Q: A loop histidine on the FKBP-type PPIase domain of Escherichia coli trigger factor lies against the third CDRs of both chains of an antibody Fv.

The target sequence is: EDRVTIDFTGSVDGEEFEGGKASDFVLAMGQGRMIPGFEDGIKGHKAGEEFTIDVTFPEEYHAENLKGKAAKFAINLKKVEERELP

The starting Fv is: VH: QVQLQQSGPRLVRPSQTLSLTCAISGDSITNRFVIWSWIRQSPSRGLEWLGRTYYGSRWYNEYAVSVKSRITVNPDTSRNQFTLQLNSVTPEDTALYYCARDLPLLGFTYLDYWGQGTLVTVSS VL: QSALTQPASVSGSPGQSITISCTGTSSDIGKYDYVTWYQQHPDKAPKVLLYYVPNRASGVSSRFSGSKSGNTASLTISGLQAEDQADYHCSSNINNRGDVFGGGTKLTVL

A model of the two together, with the target as the first chain:
């Protein structure tokens, strides 16, 4: 079970938004708990990489203003912890 | 900095309407990426989310089941504020009322800015 | 809608570590990392401490940490200080149901 630390900045219709960005955000990978495509877009990248992922918020998303919207996330993958040690 | 400033009467008689206003500075009520909520707090029920409004393709409202027959939350874009109206109040509506900004983050929301609180007493 | 269960009170001495639990169900805390912790000092509004389980809000000391196992989320405060004496609330939300809060935990620093 990998854990990543990322900076991310999201945009919808070219507009960055505050709820779409964070610094030093800790995410447990492989749990399937984020919006579709977000975790998959990070898989295969290495610590130190910067990249952009494209996701679409699901139509059943609880924030009505984001349902079905395409978003771009600029990611800075800062740290990868490949397993948790006892 | 986002700041939320509350106003409204602190004493309301039973069966009347409780009305509170939350004025926003440092953000816009029409910011389509955030949600504007009312929460209350009482010794018997703790913190209790009441309702929210937000702007997207249109205005949306969502209300807690416990109050949805009596509550209205309205935006006022010209004054950059939103209001709470709770009809037909009883003493059980006595509580400390808060407005707050609810910030959506990747399938999840949390209340990142809170107003100062307004203690409303419902009493004869 | 299910309420989240917190102990009514906890206490600790300066320098100790304490943990506050927040128990939900397999359909909320057990399923999603949608857990937020708020600190509320007397006569003040709540202030977000942790969100999305372990993530600290801006300016929050690393003495505050969050975790989750099964249906229970935990807030741990290490190096307990007098100013940590406050009420602590957990919350969760899923879909269009708004926030669900725990009953709150009063922390006393002895």
């Amino acid at each position: 079970e990998d854990r990543v630390t990322i900076d991310f900045t999201g945009s919808v219709d070219g507009e960055e938004f505050e709820g779409g960005k964070a610094s030093d955000f800790v995410l447990a990978m492989g749990q399937g708990r984020m919006i579709p495509g977000f975790e998959d877009g990070i898989k295969g990248h290495k610590a130190g990489e910067e990249f952009t992922i494209d996701v679409t918020f699901p139509e059943e998303y609880h924030a009505e203003n984001l349902k079905g919207k395409a978003a771009k996330f600029a990611i800075n993958l800062k740290k990868v912890e490949e397993r948790e040690l006892p | 900095q986002v700041q939320l400033q509350q106003s409204g009467p602190r004493l309301v008689r039973p069966s009347q309407t409780l009305s509170l206003t939350c004025a926003i500075s440092g953000d816009s009520i029409t910011n389509r990426f955030v949600i504007w909520s009312w929460i209350r707090q009482s010794p018997s029920r703790g913190l209790e989310w009441l309702g929210r409004t937000y702007y997207g393709s249109r205005w949306y409202n969502e209300y807690a089941v416990s109050v949805k027959s009596r509550i209205t939350v309205n935006p006022d874009t010209s004054r950059n504020q939103f209001t709470l109206q709770l009809n037909s109040v009883t003493p059980e509506d006595t509580a400390l009322y808060y407005c707050a900004r609810d910030l959506p983050l990747l399938g999840f929301t949390y209340l990142d800015y809170w107003g100062q609180g307004t203690l409303v007493t419902v009493s004869s | 809608q299910s309420a989240l269960t917190q102990p009514a009170s906890v206490s600790g001495s300066p320098g100790q570590s304490i943990t506050i639990s927040c128990t939900g169900t397999s359909s909320d805390i057990g399923k999603y990392d949608y857990v937020t912790w708020y600190q509320q000092h007397p006569d003040k509004a709540p202030k977000v401490l942790l969100y999305y389980v372990p993530n600290r809000a801006s300016g929050v000391s690393s003495r505050f940490s969050g975790s989750k196992s099964g249906n229970t989320a935990s807030l741990t405060i290490s190096g307990l200080q007098a100013e940590d004496q406050a009420d602590y609330h957990c919350s969760s939300n899923i879909n269009n149901r708004g926030d669900v809060f725990g009953g709150g935990t009063k922390l006393t620093v002895l």

What surrounds that histidine?

A: Every structure and ranking here is computed, not measured. Numbering runs sequentially along each chain, without an antibody scheme. The histidine, target H62, meets heavy-chain G107 and T109 and light-chain N96. CDR-H3 also reaches a hydrophobic patch at target F8, I35 and F38. Heavy-chain R32 and R101 pair with an acidic target loop, while CDR-L2 lies along the target strand from F25 to L27. Each trial mutates the template, meaning the best design so far.

Q: What does light-chain N96Y, in CDR-L3, do in trial 1?

A: It ranks lower than the starting template. The tyrosine reaches beyond target H62 to M34, E60 and Y61, but heavy-chain R32 loses its salt bridge to target D13, and heavy-chain F33 leaves target V12. Accommodating the ring may disturb the fit elsewhere.

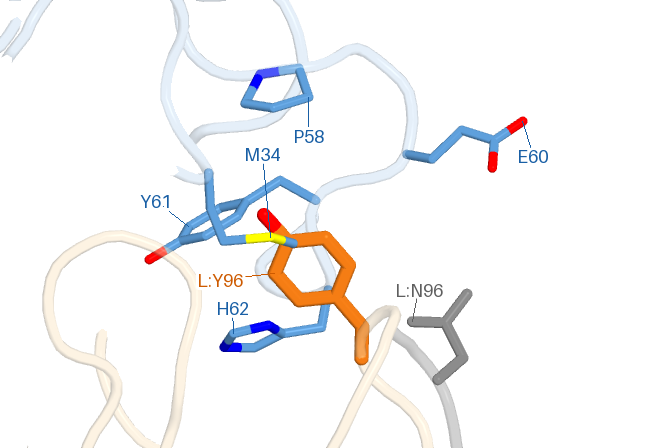
Light-chain N96Y near target M34, E60, Y61 and H62, with the old binder laid onto the new pose, the old side chain gray, the new one orange and target residues blue. Only one of the repeated predictions is pictured each time, with dashes for its possible hydrogen bonds; the text goes by what most predictions agree on, which may be fewer bonds.

Q: Trial 2 combines heavy-chain F108N in CDR-H3 with light-chain N55Y in CDR-L2. What happens?

A: Predicted affinity decreases sharply. In the template, heavy-chain F108 grazes target H62, while light-chain N55 rests against target F25 and V26 and hydrogen bonds to the V26 backbone. The mutant cannot be placed reliably, so its contacts cannot explain the loss, and neither mutation can be singled out.

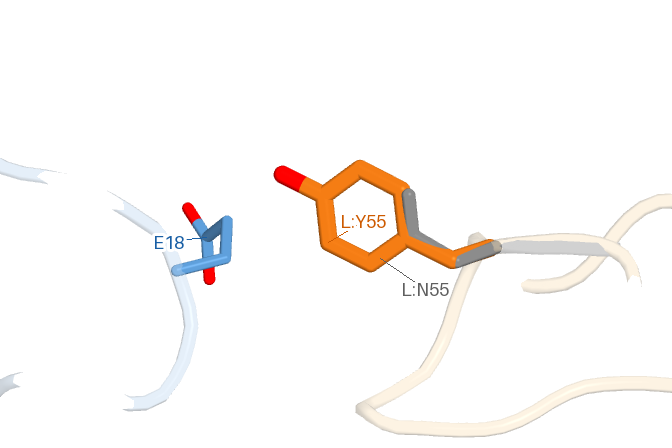
Light-chain N55Y with target E18, the old binder laid onto the new pose.

Q: And heavy-chain L105M, in CDR-H3, for trial 3?

A: It scores above the template and replaces it. The leucine touches target F8, whereas the methionine lies against target G19. An unbranched, flexible side chain may settle more easily against this glycine-containing loop.

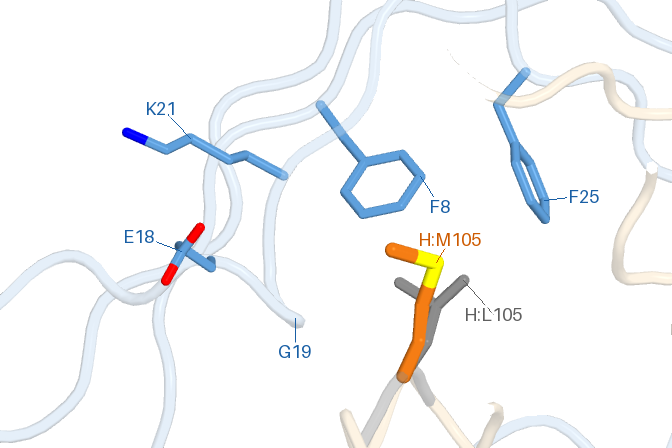
Heavy-chain L105M near target F8, E18, G19 and F25.

Q: How does trial 4, heavy-chain V34A in CDR-H1, compare?

A: It ranks about level, so the template stays. Neither side chain keeps a steady contact with the target. Nearby contacts change, with heavy-chain I35 reaching target A63, but to no evident advantage.

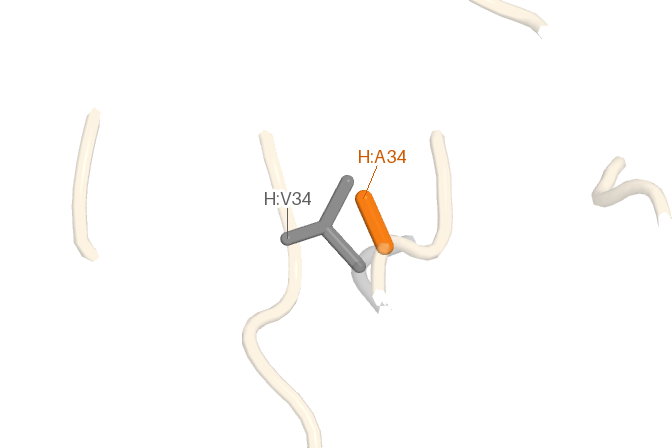
Heavy-chain V34A, with no target residue close enough to draw.

Q: What about light-chain Y32N/N96S, in CDR-L1 and CDR-L3, in trial 5?

A: Predicted affinity is essentially unchanged, and the pair is not kept. Light-chain N32 only brushes target R33, where the tyrosine made fuller contact, while light-chain D33 gains a salt bridge to that arginine. The serine still meets target H62, so smaller polar residues seem tolerable at both positions.

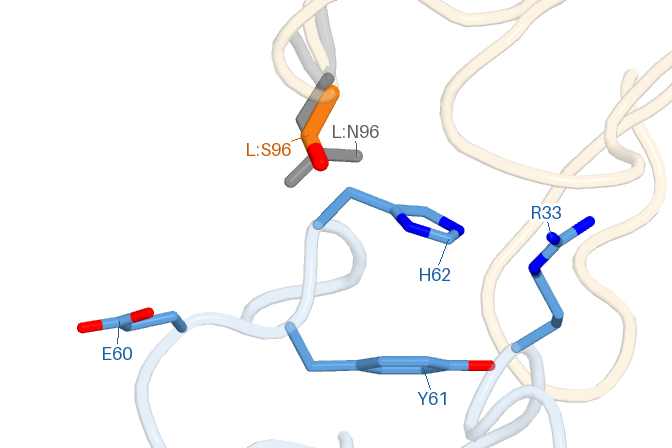
Light-chain N96S near target R33, E60, Y61 and H62.

Q: Trial 6 is heavy-chain R32H/R101K, in CDR-H1 and CDR-H3. Where does it rank?

A: Far lower than the template. Heavy-chain R32 forms salt bridges with target D13 and E15; the histidine loses both, contacting only target N65, and the pose shifts. Heavy-chain K101 preserves the bridge to target E18. A short, mostly neutral histidine plausibly suits this acidic loop poorly, though neither mutation is tested alone.

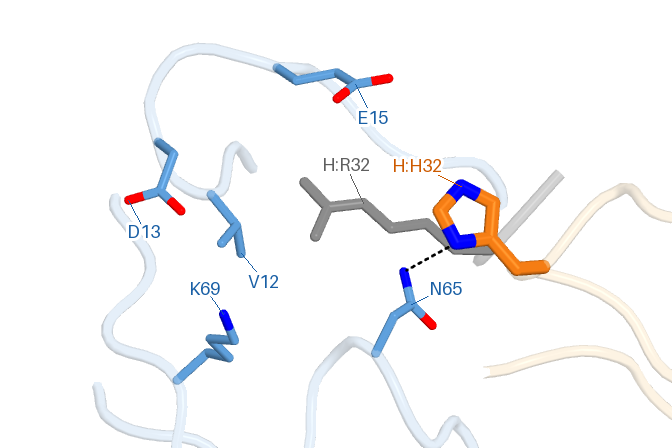
Heavy-chain R32H near target D13, E15, N65 and K69.

Q: What does light-chain N96S do by itself in trial 7?

A: It makes no clear difference, and the template stands. The serine stays against target H62 and adds a backbone hydrogen bond with it, while heavy-chain L106 loses touch with target I35. An extra hydrogen bond need not raise a ranking.

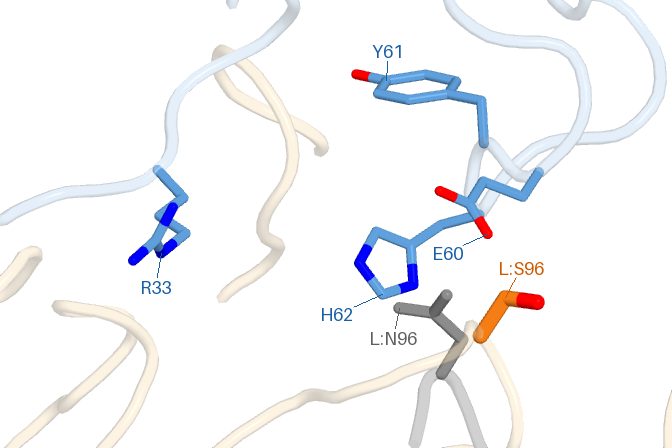
Light-chain N96S beside target R33, E60, Y61 and H62.

Q: Trial 8 puts heavy-chain P104F into CDR-H3. With what result?

A: It scores level with the template and is not adopted. The proline touches target A63, and the phenylalanine adds target Y61 and L66. Losses elsewhere may offset that coverage, including the hydrogen bond from light-chain Y34 to the target R33 backbone.

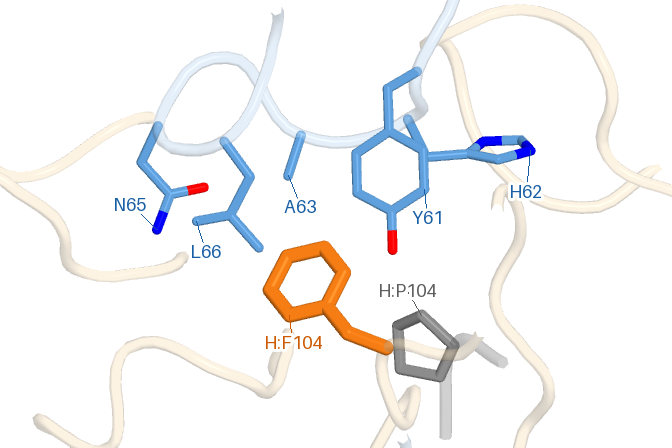
Heavy-chain P104F near target Y61, A63 and L66.

Q: How does heavy-chain R52Q/L106T, in CDR-H2 and CDR-H3, fare in trial 9?

A: The pair is expected to hurt badly. In this template, heavy-chain L106 nestles among target F8, M34, I35, F38 and F73; the smaller, more polar threonine retains only I35 and F73. The glutamine also loses the arginine's hydrogen bond to the target H62 backbone. An underfilled hydrophobic pocket, the missing bond or both could be responsible.

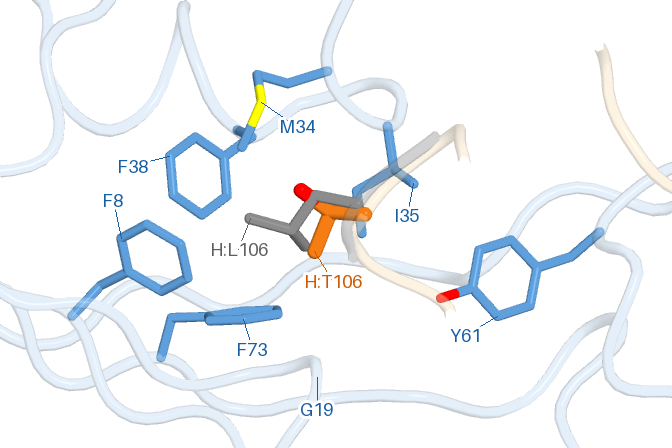
Heavy-chain L106T among target F8, M34, I35, F38 and F73.

Q: And the adjacent mutation, heavy-chain G107T, in trial 10?

A: The ranking hardly moves, so the glycine stays. Its backbone hydrogen bond with target Y61 gives way to threonine contacts with target M34 and I35. There appears to be room for a small side chain, without net benefit.

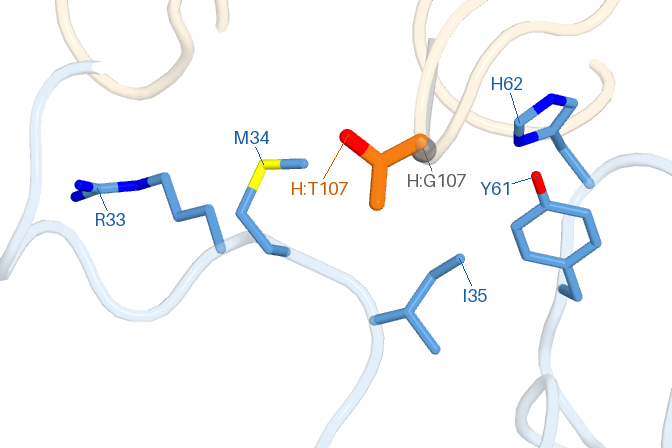
Heavy-chain G107T near target M34, I35 and Y61.

Q: Trial 11 pairs heavy-chain P104Y with light-chain Y32N. What follows?

A: Predicted affinity holds about steady, leaving the template in place. The new tyrosine extends beyond target A63 to F57, Y61 and L66, hydrogen bonding to Y61, and the asparagine keeps contact with target R33. However, heavy-chain F33 loses target L66 and heavy-chain L106 loses target I35, so the ring may simply redistribute packing.

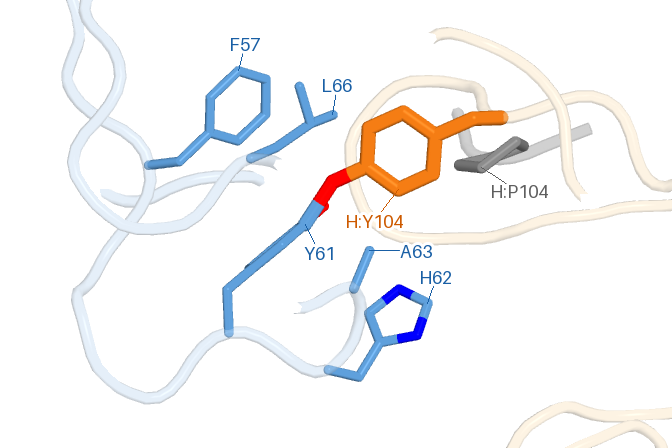
Heavy-chain P104Y near target F57, Y61, A63 and L66.

Q: What of heavy-chain F33Y, in CDR-H1, with light-chain N96S in trial 12?

A: This variant scores below the template. The tyrosine keeps target F17 and L66 but loses V12 and E15, and heavy-chain R32 loses its bridge to target E15. The serine only skims target H62. Since light-chain N96S alone is neutral, the added hydroxyl is the likelier cause, at least in this template.

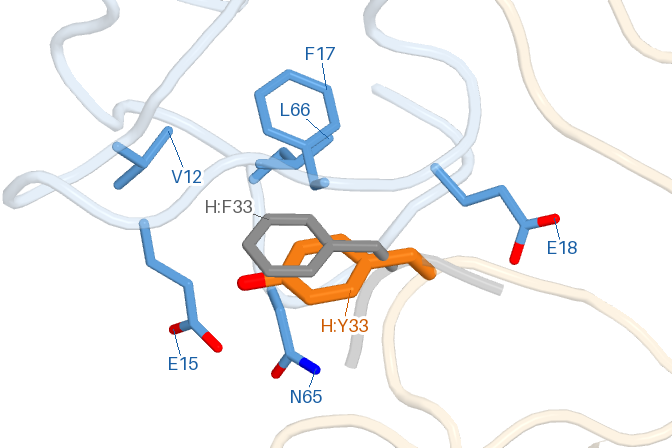
Heavy-chain F33Y near target V12, E15, F17 and L66.

Q: Trial 13 joins heavy-chain T109Y in CDR-H3 to light-chain D33R in CDR-L1. How does it do?

A: Predicted affinity decreases. The tyrosine meets target H62 as the threonine does, and the arginine rests on target A28 and Q31, which the aspartate scarcely reaches. These contacts do not explain the drop. Reversing a charge that sometimes pairs with target R33 might be unfavorable, but the mutations are not separated.

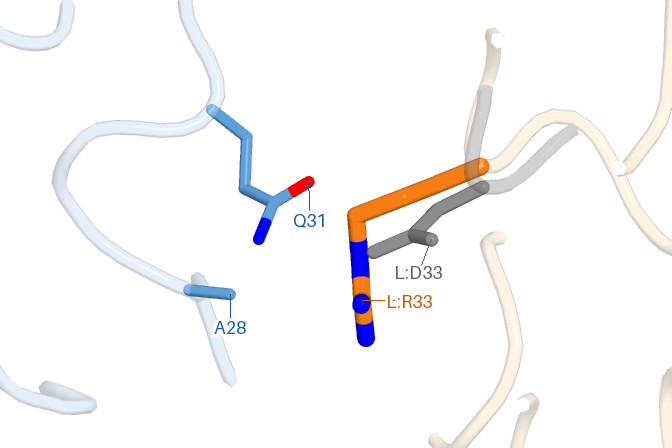
Light-chain D33R near target A28 and Q31.

Q: In trial 14, what comes of heavy-chain P104I with light-chain N96S?

A: The pair ranks slightly higher, and both mutations enter the template. The isoleucine adds target Y61 and L66 to the proline's contact with A63, while the serine sits only loosely against target H62. Heavy-chain M105 and F108 gain backbone hydrogen bonds with target Y61 and H62, respectively. The serine's neutrality alone points toward the isoleucine, which may fit with less disruption than an aromatic ring, though a joint effect is possible.

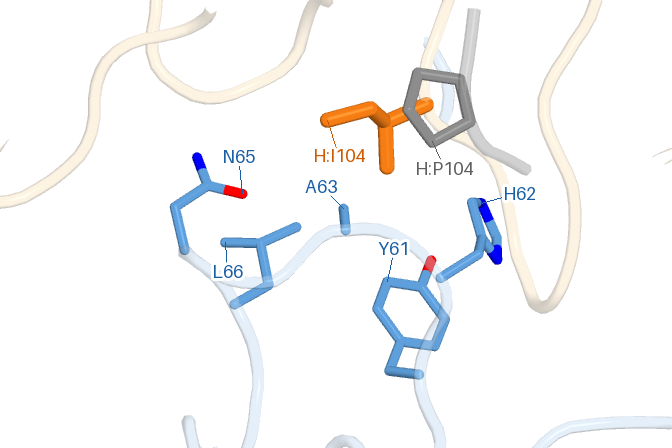
Heavy-chain P104I near target Y61, H62, A63 and L66.

Q: What does light-chain Y32N/N93D do in trial 15?

A: It is expected to help slightly and becomes the template. In CDR-L3, the aspartate hydrogen bonds to target H62, where light-chain N93 has no lasting contact. Light-chain position 32 remains marginal against target R33. A carboxylate is a plausible partner for histidine, but heavy-chain G107 and F108 lose their backbone bonds with it, and the gain belongs to the pair.

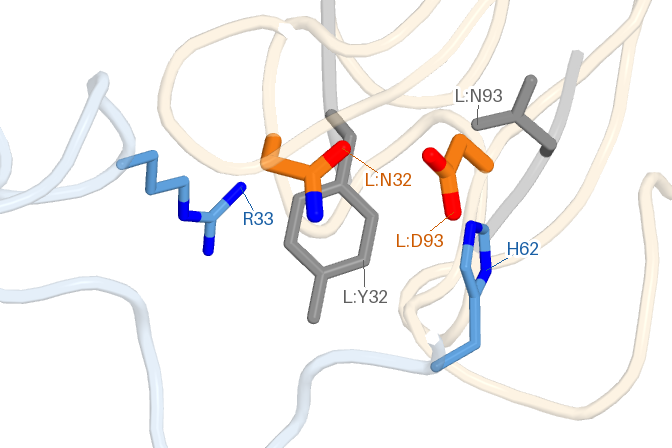
Light-chain Y32N/N93D with target R33 and H62.

Q: Trial 16 is heavy-chain I35A/I104R, in CDR-H1 and CDR-H3. Where does it land?

A: About even with the template, which is retained. The alanine gives up faint contacts with target H62 and A63. The arginine trades packing against target Y61 and L66 for contact with A63 and a hydrogen bond to N65, suggesting that this target loop accepts polar contacts as well as hydrophobic ones.

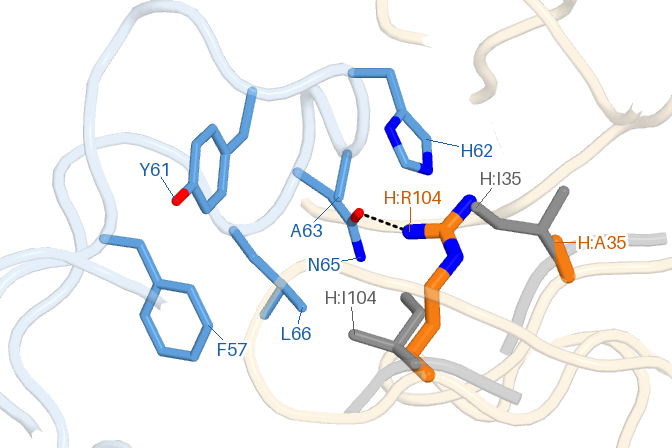
Heavy-chain I35A/I104R near target Y61, H62, A63, N65 and L66.

Q: And heavy-chain F33Y with light-chain D93N in trial 17?

A: There is no clear change in rank, and neither is kept. The asparagine loses the bond to target H62, the pose shifts, and heavy-chain R32 loses its bridges to target D13 and E15. The tyrosine leaves target V12 and E15 for E18, A63 and a hydrogen bond to N65. New bonds from heavy-chain N31 to target E18 and heavy-chain S57 to target E64 may compensate, so the lost contacts seem dispensable in this pose.

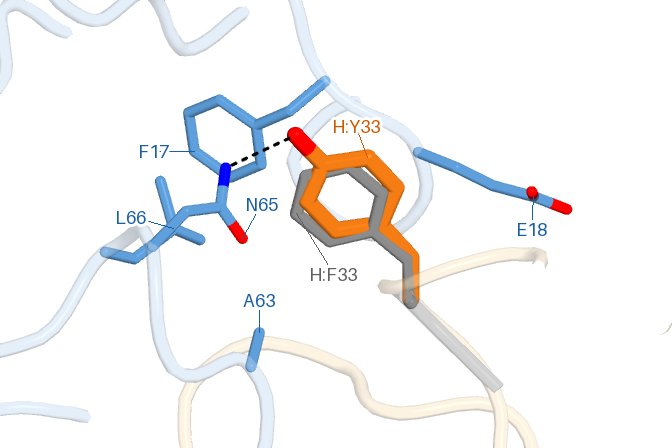
Heavy-chain F33Y near target F17, E18, A63, N65 and L66, with the old binder laid onto the new pose.

Q: Which design ranks highest overall?

A: The template from trial 15, carrying heavy-chain P104I/L105M and light-chain Y32N/N93D/N96S. It scores far above the start, and its interface is predicted with moderate confidence.

Its sequence is: VH: QVQLQQSGPRLVRPSQTLSLTCAISGDSITNRFVIWSWIRQSPSRGLEWLGRTYYGSRWYNEYAVSVKSRITVNPDTSRNQFTLQLNSVTPEDTALYYCARDLIMLGFTYLDYWGQGTLVTVSS VL: QSALTQPASVSGSPGQSITISCTGTSSDIGKNDYVTWYQQHPDKAPKVLLYYVPNRASGVSSRFSGSKSGNTASLTISGLQAEDQADYHCSSDINSRGDVFGGGTKLTVL

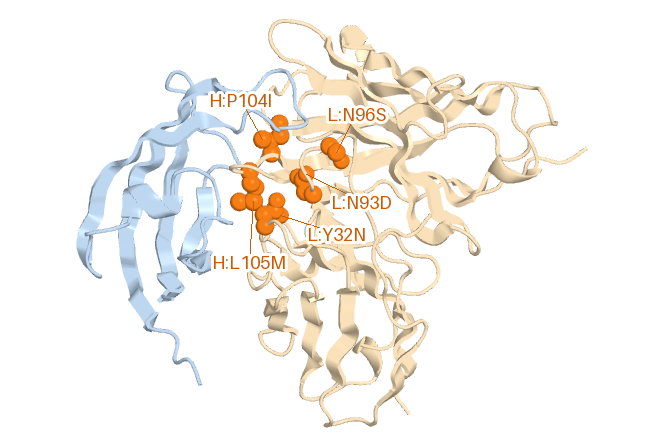
The whole final complex, with the target pale blue, the binder pale orange and side chains that differ from the start as orange spheres.

Q: What does this target want from a binder?

A: The predictions favor a hydrophobic CDR-H3 tip: heavy-chain L106 in the pocket around target I35, F38 and F73, heavy-chain M105 against target G19, and heavy-chain I104 against target Y61 and L66. The methionine is the only gain isolated by a single mutation, while position 104 tolerates varied side chains.

Around that tip, they favor positive charge at heavy-chain 32 and 101, facing target D13, E15 and E18, with phenylalanine at heavy-chain 33. Target H62 takes hydrogen bonding partners in heavy-chain R52 and T109 and light-chain D93, with a small polar residue at light-chain 96. Light-chain Y51, Y52 and N55 cover the target strand at F25 through aromatic packing and a hydrogen bond to its backbone.

The predictions disfavor tyrosine at light-chain 96 and, most strongly, heavy-chain R32H/R101K, heavy-chain R52Q/L106T, and heavy-chain F108N with light-chain N55Y. Heavy-chain T109Y with light-chain D33R is also best avoided, and heavy-chain F33Y depends on context. Extra bulk often adds local contacts while others vanish, so each mutation is best judged across the whole interface.